Researcher: This site on a FeoA family protein from Exiguobacterium mixes arginines with hydrophobic side chains and exposed backbone. How does an antibody cover the greasy parts while satisfying the charged and polar groups beside them?

The target is: MTDLAMIPIGKPVVMTDLNKIEDRLRRRLLALGFYEGCPIVVRRRASFQGPLTIEQRDHHQMIAIRKSDAKNIGVFLP

The starting Fv is: VH: EVQLVESGGGLVQPGGSLRLSCAASGFTFSSYEMNWVRQAPGKGLEWVGFILPKSLNGTTEYSTSVKGRFTISRDNSKNTLYLQMNSLRAEDTAVYYCARRNFSQILGFWGQGTLVTVSS VL: DIQMTQSPSSLSASVGDRVTITCRASSSDYWLHWYQQKPGKAPKLLIYDASNLQSGVPSRFSGSGSGTDYTLTISSLQPEDFATYYCQQKDPFLYTFGQGTKLEIK

Predicted complex (target, then binder):
Amino acid sequence: MTDLAMIPIGKPVVMTDLNKIEDRLRRRLLALGFYEGCPIVVRRRASFQGPLTIEQRDHHQMIAIRKSDAKNIGVFLP
Amino acid sequence: EVQLVESGGGLVQPGGSLRLSCAASGFTFSSYEMNWVRQAPGKGLEWVGFILPKSLNGTTEYSTSVKGRFTISRDNSKNTLYLQMNSLRAEDTAVYYCARRNFSQILGFWGQGTLVTVSS
Amino acid sequence: DIQMTQSPSSLSASVGDRVTITCRASSSDYWLHWYQQKPGKAPKLLIYDASNLQSGVPSRFSGSGSGTDYTLTISSLQPEDFATYYCQQKDPFLYTFGQGTKLEIK
């Protein structure tokens, strides 16, 4: 299993594991349409431990998340 | 072209209620997160809350300053965003803007605003 | 929760001046954006993700910074640039604006 922080910009992946992030953040991601099984794409990365921006196009959602949280989000490359 | 037009502002007494509307055009309204942002006279911008797209059941979120008193809703058949304001206080006096979120978590399109004055 | 402080709160400058406005965020974890607001008008997006100019924004505007410290620069001030400028961040939960910087004609 690969974590989200390792994923290159533009590479489609599937979210597989949200159990390692804080409960408040997990519930927020689910409410925003970022759930286990959904396809996402990393659209932007800041340098030096800055944020990642991820996109879920089916719900018109694009959010910034901390690199530290992305390291705790499991993904699958299809 | 994207257009957002707020209406419904006016003078109201403390403890009163008021409903604002924002008429949207030029985009698929039901597919976008919509926001309310306010600005007290001579002061800065303060985010009020948002409502998510229809596909996410129109889930809402509010700033702590208005939570429990304000309700955001939308009527996707009329392309209209609403702000129901209850238990109004003097500090709620502001110009209220509706805004559409673009990509990158930015508010890229804004209406002209409508003034709400809460005064005895 | 994000807290943002802009400096200065206000400044006076002359047409042609180079102006810098700073924004300090309590968190380095999120993107920073800049808005311009003229009196009686709605805010207008200038710069997103710290340094990217929004379409239609003149090239005299630039943004820089990373981590907690960000700067908006106007390289040669024009009469139409006298306005209030706001920085903004969003975490997964809410939008937060800085308190604003008012730029006035000297």

Modeller: We can compare each mutant with the working design, the best so far. All structures and outcomes here are computed, with no experimental support. H: and L: mark the antibody's heavy and light chains, each numbered sequentially; unprefixed residues belong to the target.

Researcher: What about H:Ser55Gly in CDR-H2 with L:Ser28Val in CDR-L1?

Modeller: Predicted affinity falls. H:Ser55 hydrogen-bonds to His59, while L:Ser28 only grazes Gly50 and Pro51. Losing the bonding hydroxyl may matter, but the mutant has no reliable pose to confirm that.

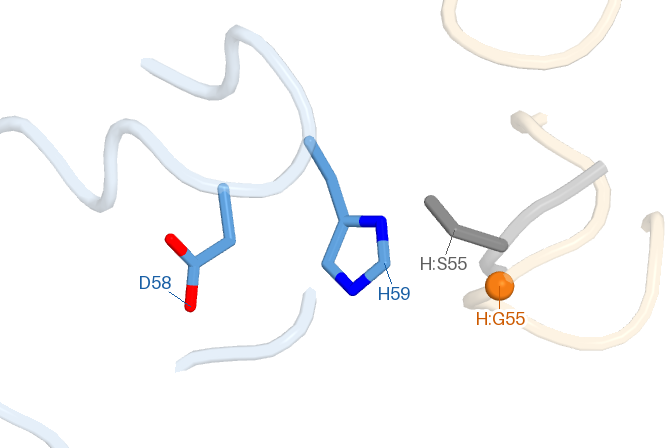
H:Ser55Gly near Asp58 and His59, with the old side chain gray, the new orange and target residues blue. Throughout, dashed lines are the polar contacts of just the one model drawn; the text counts only contacts that most of the models share.

Researcher: And L:Asn52Ser in CDR-L2 with L:Phe93Leu in CDR-L3?

Modeller: That ranks far worse. L:Asn52 hardly reaches Arg44, but L:Phe93 rests against the helical residues Arg24, Leu25 and Arg28. Leucine may cover them less well than a flat ring, though the mutant's placement is uncertain.

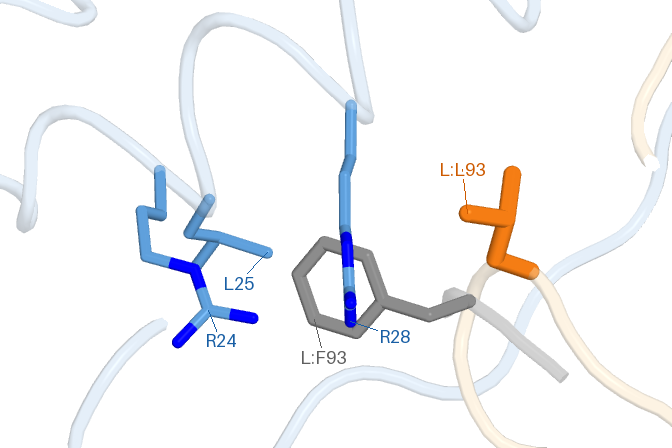
L:Phe93Leu beside Arg24, Leu25 and Arg28.

Researcher: What do H:Gln105Arg in CDR-H3 and L:Asp29Tyr in CDR-L1 do?

Modeller: Predicted affinity falls sharply. H:Gln105 lies along Met62, Ile63 and Ala64, bonding to the Ala64 backbone, and L:Asp29 forms a salt bridge with Arg66. No dependable pose emerges; adding positive charge while removing an acid plausibly suits this arginine-rich surface poorly.

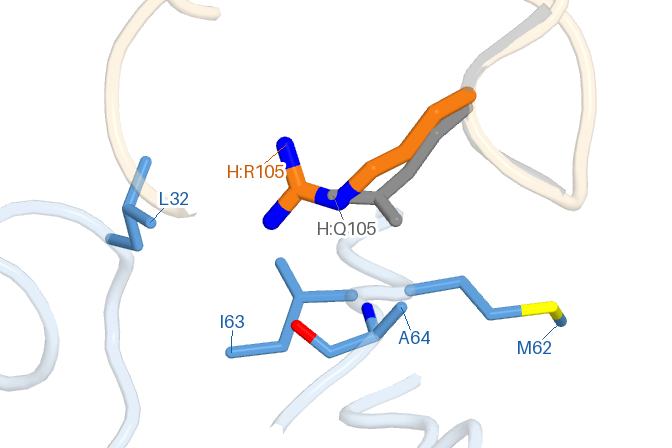
H:Gln105Arg overlaid on the earlier pose, near Met62, Ile63 and Ala64.

Researcher: How about H:Ser104Gly in CDR-H3 with L:Asp29Lys?

Modeller: It is predicted to bind much more weakly. H:Ser104 brushes Arg44 and Met62, and the new contacts are unresolved. Lysine could repel Arg66, while glycine could loosen its loop.

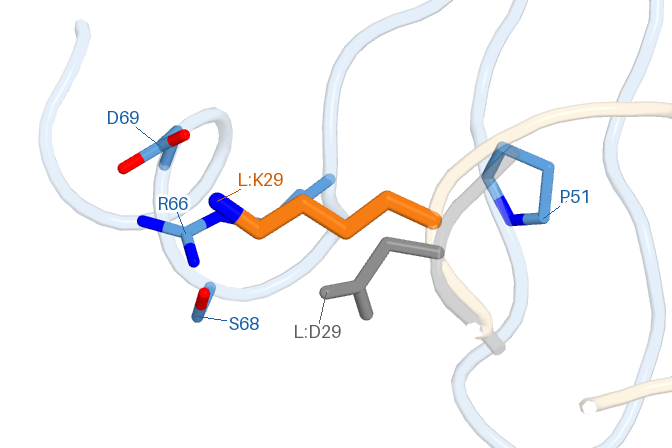
L:Asp29Lys overlaid on the earlier pose, near Pro51 and Arg66.

Researcher: And H:Asn102Gln with H:Phe103Asp, both in CDR-H3?

Modeller: This ranks better and becomes the working design. Neither amide at H:102 holds a steady contact, and aspartate lies against Met62 as phenylalanine did. The contacts don't explain the gain, though negative charge may complement the site.

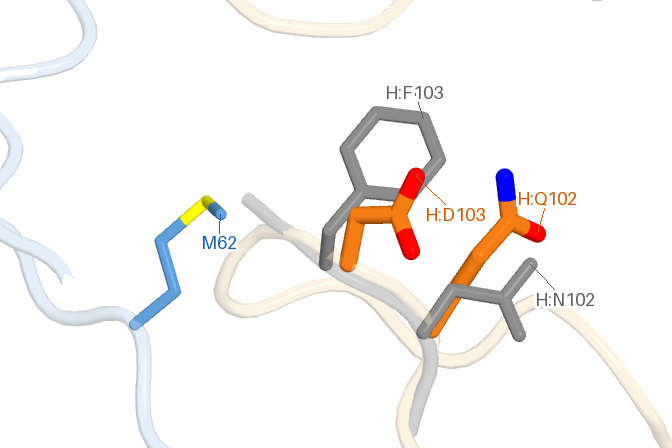
H:Phe103Asp and H:Asn102Gln, shown with Met62.

Researcher: What happens with L:Asp29Tyr and L:Phe93Tyr?

Modeller: The pair is computed to be strongly unfavorable. It removes the acid paired with Arg66 and adds a hydroxyl to the ring covering the helix. Without a trustworthy pose, either could be responsible.

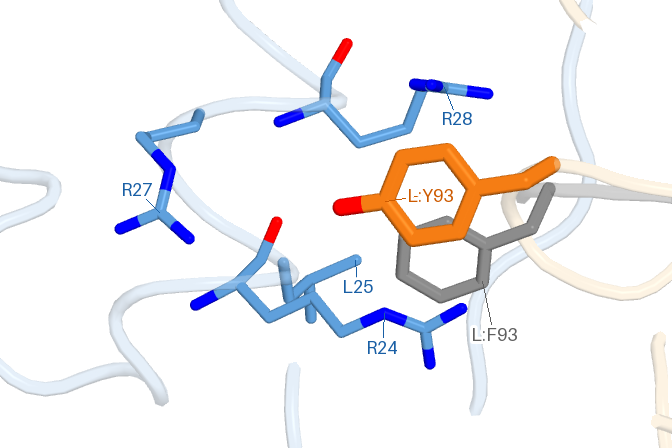
L:Phe93Tyr overlaid on the earlier pose, near Arg24, Leu25 and Arg28.

Researcher: What about H:Ser104Phe alone?

Modeller: It ranks far worse. Serine only skims Met62, and the mutant cannot be placed confidently. A light contact apparently need not mean room for a large ring.

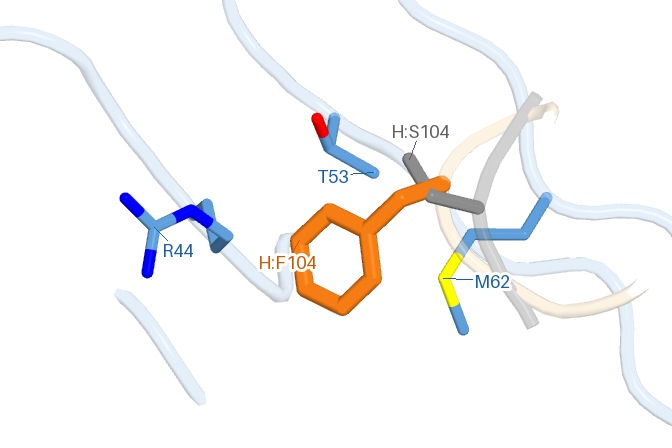
H:Ser104Phe overlaid on the earlier pose, near Arg44, Thr53 and Met62.

Researcher: And H:Ser55Asn with L:Tyr30Phe in CDR-L1?

Modeller: The mutant is predicted to bind worse. Asparagine touches His59 without serine's hydrogen bond, and the L:30 ring trades Ala64 for Arg66. H:Gln105 gains a bond to the Met62 backbone, but H:Arg101 loses its bond to the His60 backbone. The polar losses may outweigh the gain.

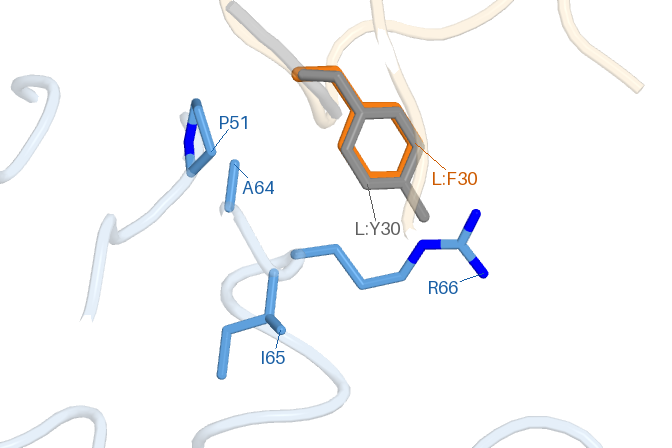
L:Tyr30Phe among Pro51, Ala64, Ile65 and Arg66.

Researcher: Suppose H:Ser104Phe accompanies L:Tyr30Phe?

Modeller: Predicted affinity falls. H:Phe104 meets Arg44, and L:Phe30 covers Pro51 and Arg66 as well as Ala64. However, L:Asp29 loses its salt bridge to Arg66, a cost that the extra packing may not repay.

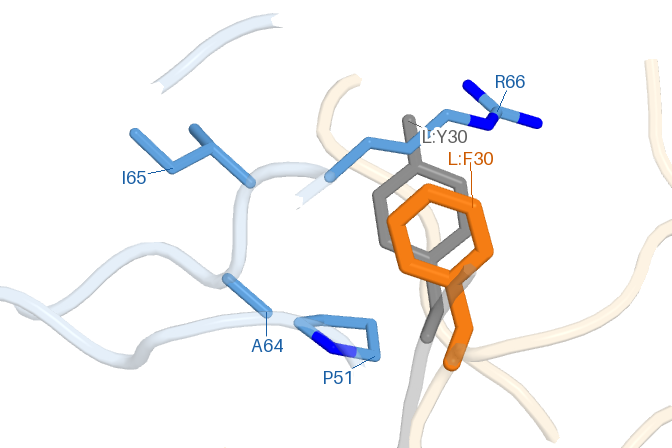
L:Tyr30Phe with Pro51, Ala64 and Arg66.

Researcher: What of H:Ser104Phe with L:Lys90Val in CDR-L3?

Modeller: That is predicted to bind far more weakly. L:Lys90 has no stable target contact, and the mutant has no convincing pose. H:Ser104Phe alone does similar damage, so valine's effect is unclear.

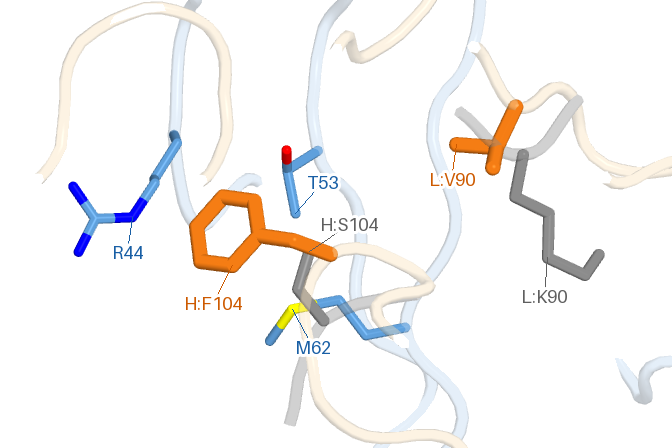
H:Ser104Phe and L:Lys90Val, shown with Arg44, Thr53 and Met62.

Researcher: And H:Arg101Gly with H:Ser104Phe, both in CDR-H3?

Modeller: It ranks worse. The ring settles against Gln61 and Met62, but glycine gives up arginine's bond to the His60 backbone. H:Ser55 loses its bond to His59 and H:Leu56 its packing there, suggesting a looser hold on that stretch.

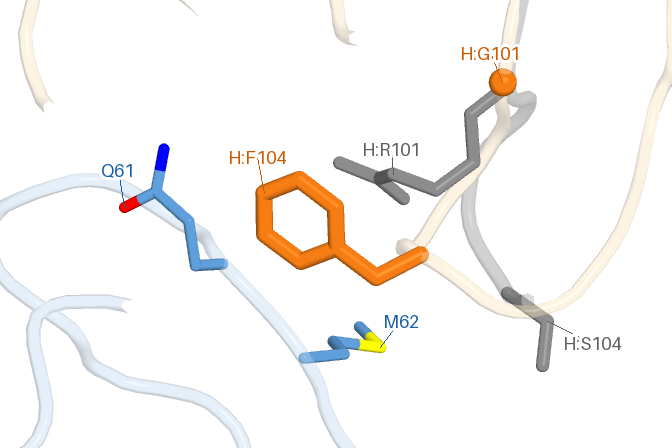
H:Ser104Phe and H:Arg101Gly near Gln61 and Met62, with the old binder overlaid on the new pose.

Researcher: How about H:Pro53Ser in CDR-H2 with L:Tyr30Phe?

Modeller: Predicted affinity rises, and both swaps join the working design. Proline grazed His59 and Gln61; serine grazes only His59. The L:30 ring moves from Ala64 to Arg66. Elsewhere, L:Pro92 gains a backbone hydrogen bond to Arg28 and contact with Ile63, while H:Gln105 meets Met62. Removing proline may let the interface settle, but neither swap can take sole credit.

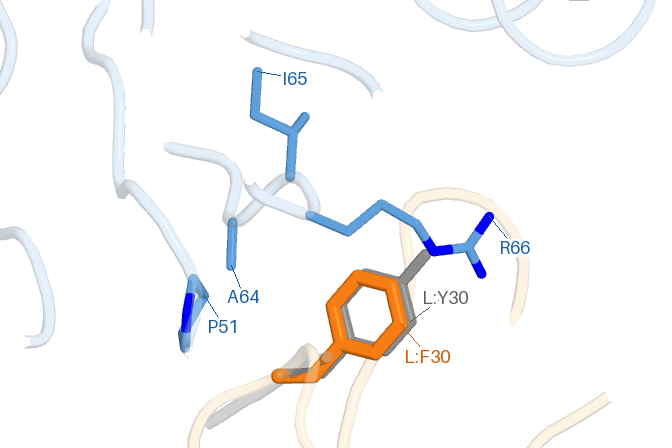
L:Tyr30Phe beside Ala64, Ile65 and Arg66.

Researcher: What does H:Ser104Phe do in this background?

Modeller: It is computed to be highly unfavorable. Serine now hydrogen-bonds to Arg44, whereas phenylalanine merely brushes Met62. H:Gln105 also loses its packing against Met62 and Ile63, so the ring seems to disturb its neighbor.

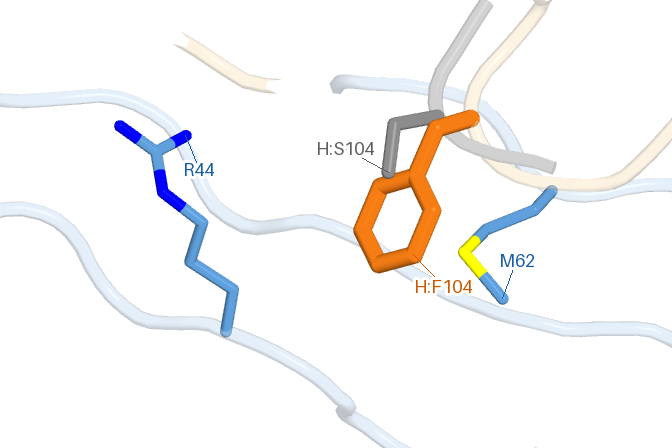
H:Ser104Phe with Arg44 and Met62.

Researcher: And H:Ser31Gln in CDR-H1 with H:Ser55Pro?

Modeller: Predicted affinity falls steeply. Glutamine loses serine's faint contact with His60, and proline touches His59 without a hydrogen bond. H:Arg101 gains a bond to Gln61, but L:Pro92 and L:Phe93 lose their backbone bonds to Arg28. The missing H:55 hydroxyl may again contribute.

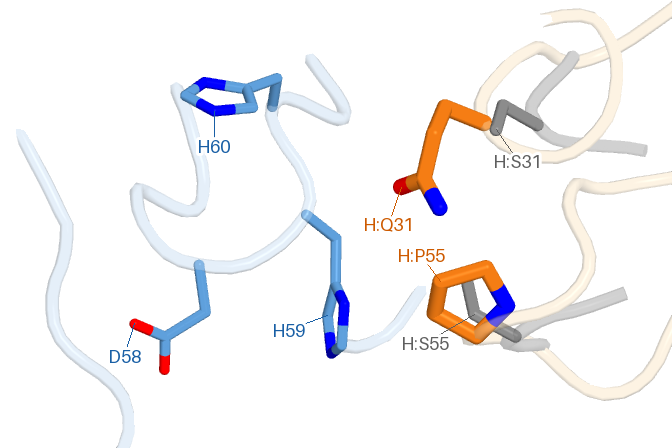
H:Ser55Pro and H:Ser31Gln, shown with Asp58, His59 and His60.

Researcher: What about H:Ser55Gly with L:Phe30Ile?

Modeller: This ranks far worse. Glycine drops the His59 bond, and branched isoleucine only skims Pro51 and Arg66, where the ring lay against Arg66. L:Ser27 gains a bond to Arg66, but the L:Asp29 salt bridge breaks. A flat ring probably fits alongside that arginine better.

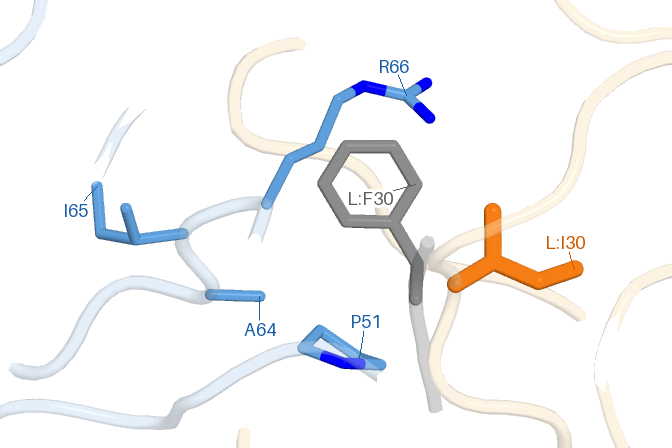
L:Phe30Ile among Pro51, Ala64, Ile65 and Arg66.

Researcher: And H:Glu33Asp in CDR-H1?

Modeller: It is predicted to bind more tightly and enters the working design. Glutamate scarcely touched Gln61, while aspartate hydrogen-bonds to it. The shorter side chain seems to position the same charge better. Contact with Met62 passes from H:Asp103 and H:Gln105 to H:Ser104, and L:Pro92 loses its packing against Ile63.

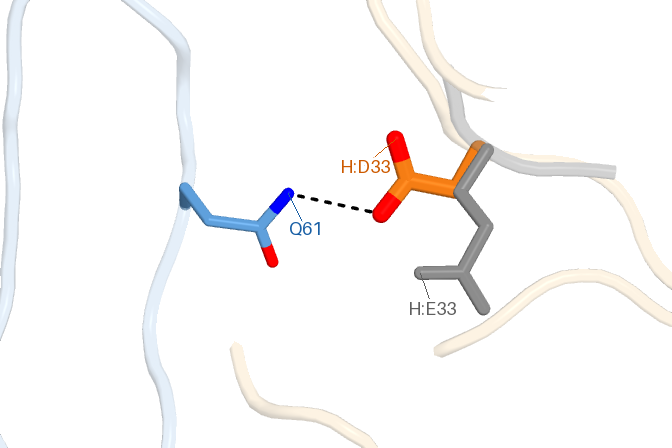
H:Glu33Asp beside Gln61.

Researcher: With that aspartate present, how does H:Ser104Phe fare?

Modeller: It is predicted to bind much worse. Serine sat against Met62; phenylalanine meets Arg44 instead, and the pose shifts. New contacts appear, but the H:Ser55 bond to His59 and the L:Asp29 bridge to Arg66 disappear. The bulk appears to displace anchors on both chains.

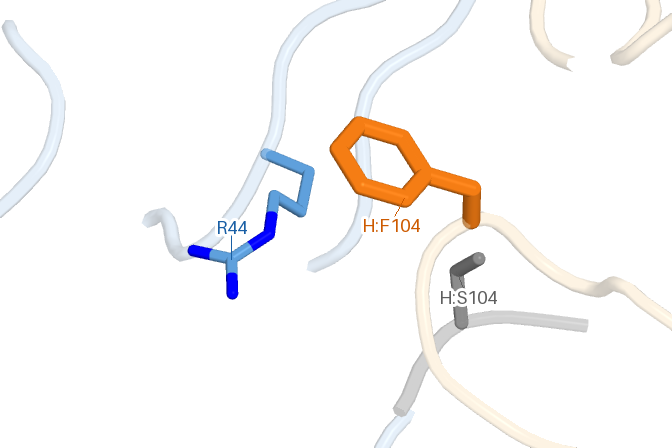
H:Ser104Phe near Arg44, with the old binder overlaid on the new pose.

Researcher: Which design comes out best overall?

Modeller: The one carrying H:Glu33Asp, H:Pro53Ser, H:Asn102Gln, H:Phe103Asp and L:Tyr30Phe. It ranks far better than the start, with moderate confidence in its predicted interface.

Its sequence is: VH: EVQLVESGGGLVQPGGSLRLSCAASGFTFSSYDMNWVRQAPGKGLEWVGFILSKSLNGTTEYSTSVKGRFTISRDNSKNTLYLQMNSLRAEDTAVYYCARRQDSQILGFWGQGTLVTVSS VL: DIQMTQSPSSLSASVGDRVTITCRASSSDFWLHWYQQKPGKAPKLLIYDASNLQSGVPSRFSGSGSGTDYTLTISSLQPEDFATYYCQQKDPFLYTFGQGTKLEIK

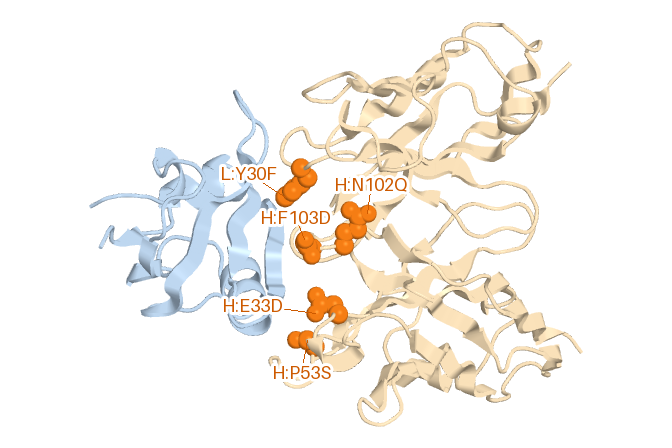
The final complex, with the target pale blue, the binder pale orange and changed side chains as orange spheres.

Researcher: So what does this target want from a binder?

Modeller: The predictions favor acids facing its arginines: L:Asp29 at Arg66, L:Asp49 at Arg44 and framework H:Glu61 at Arg28. They favor aromatic rings nearby, with L:Phe30 along Ala64 to Arg66, L:Trp31 over Arg45, Ala46 and Pro51, and L:Phe93 on the helix. H:Leu52 and H:Leu56 cover Leu32. Several of these positions are never varied, so their roles rest on modelled contacts alone.

The stretch from His59 to Gln61 suits well-placed hydrogen bonds from H:Ser55, H:Arg101, H:Asp33 and H:Gln105, with a small serine at H:104 beside Met62. The clearest thing to avoid is phenylalanine at H:104. On the weaker evidence of paired swaps, the predictions also discourage replacing H:Ser55, removing the L:Asp29 charge, or trading the rings at L:30 and L:93 for aliphatic side chains.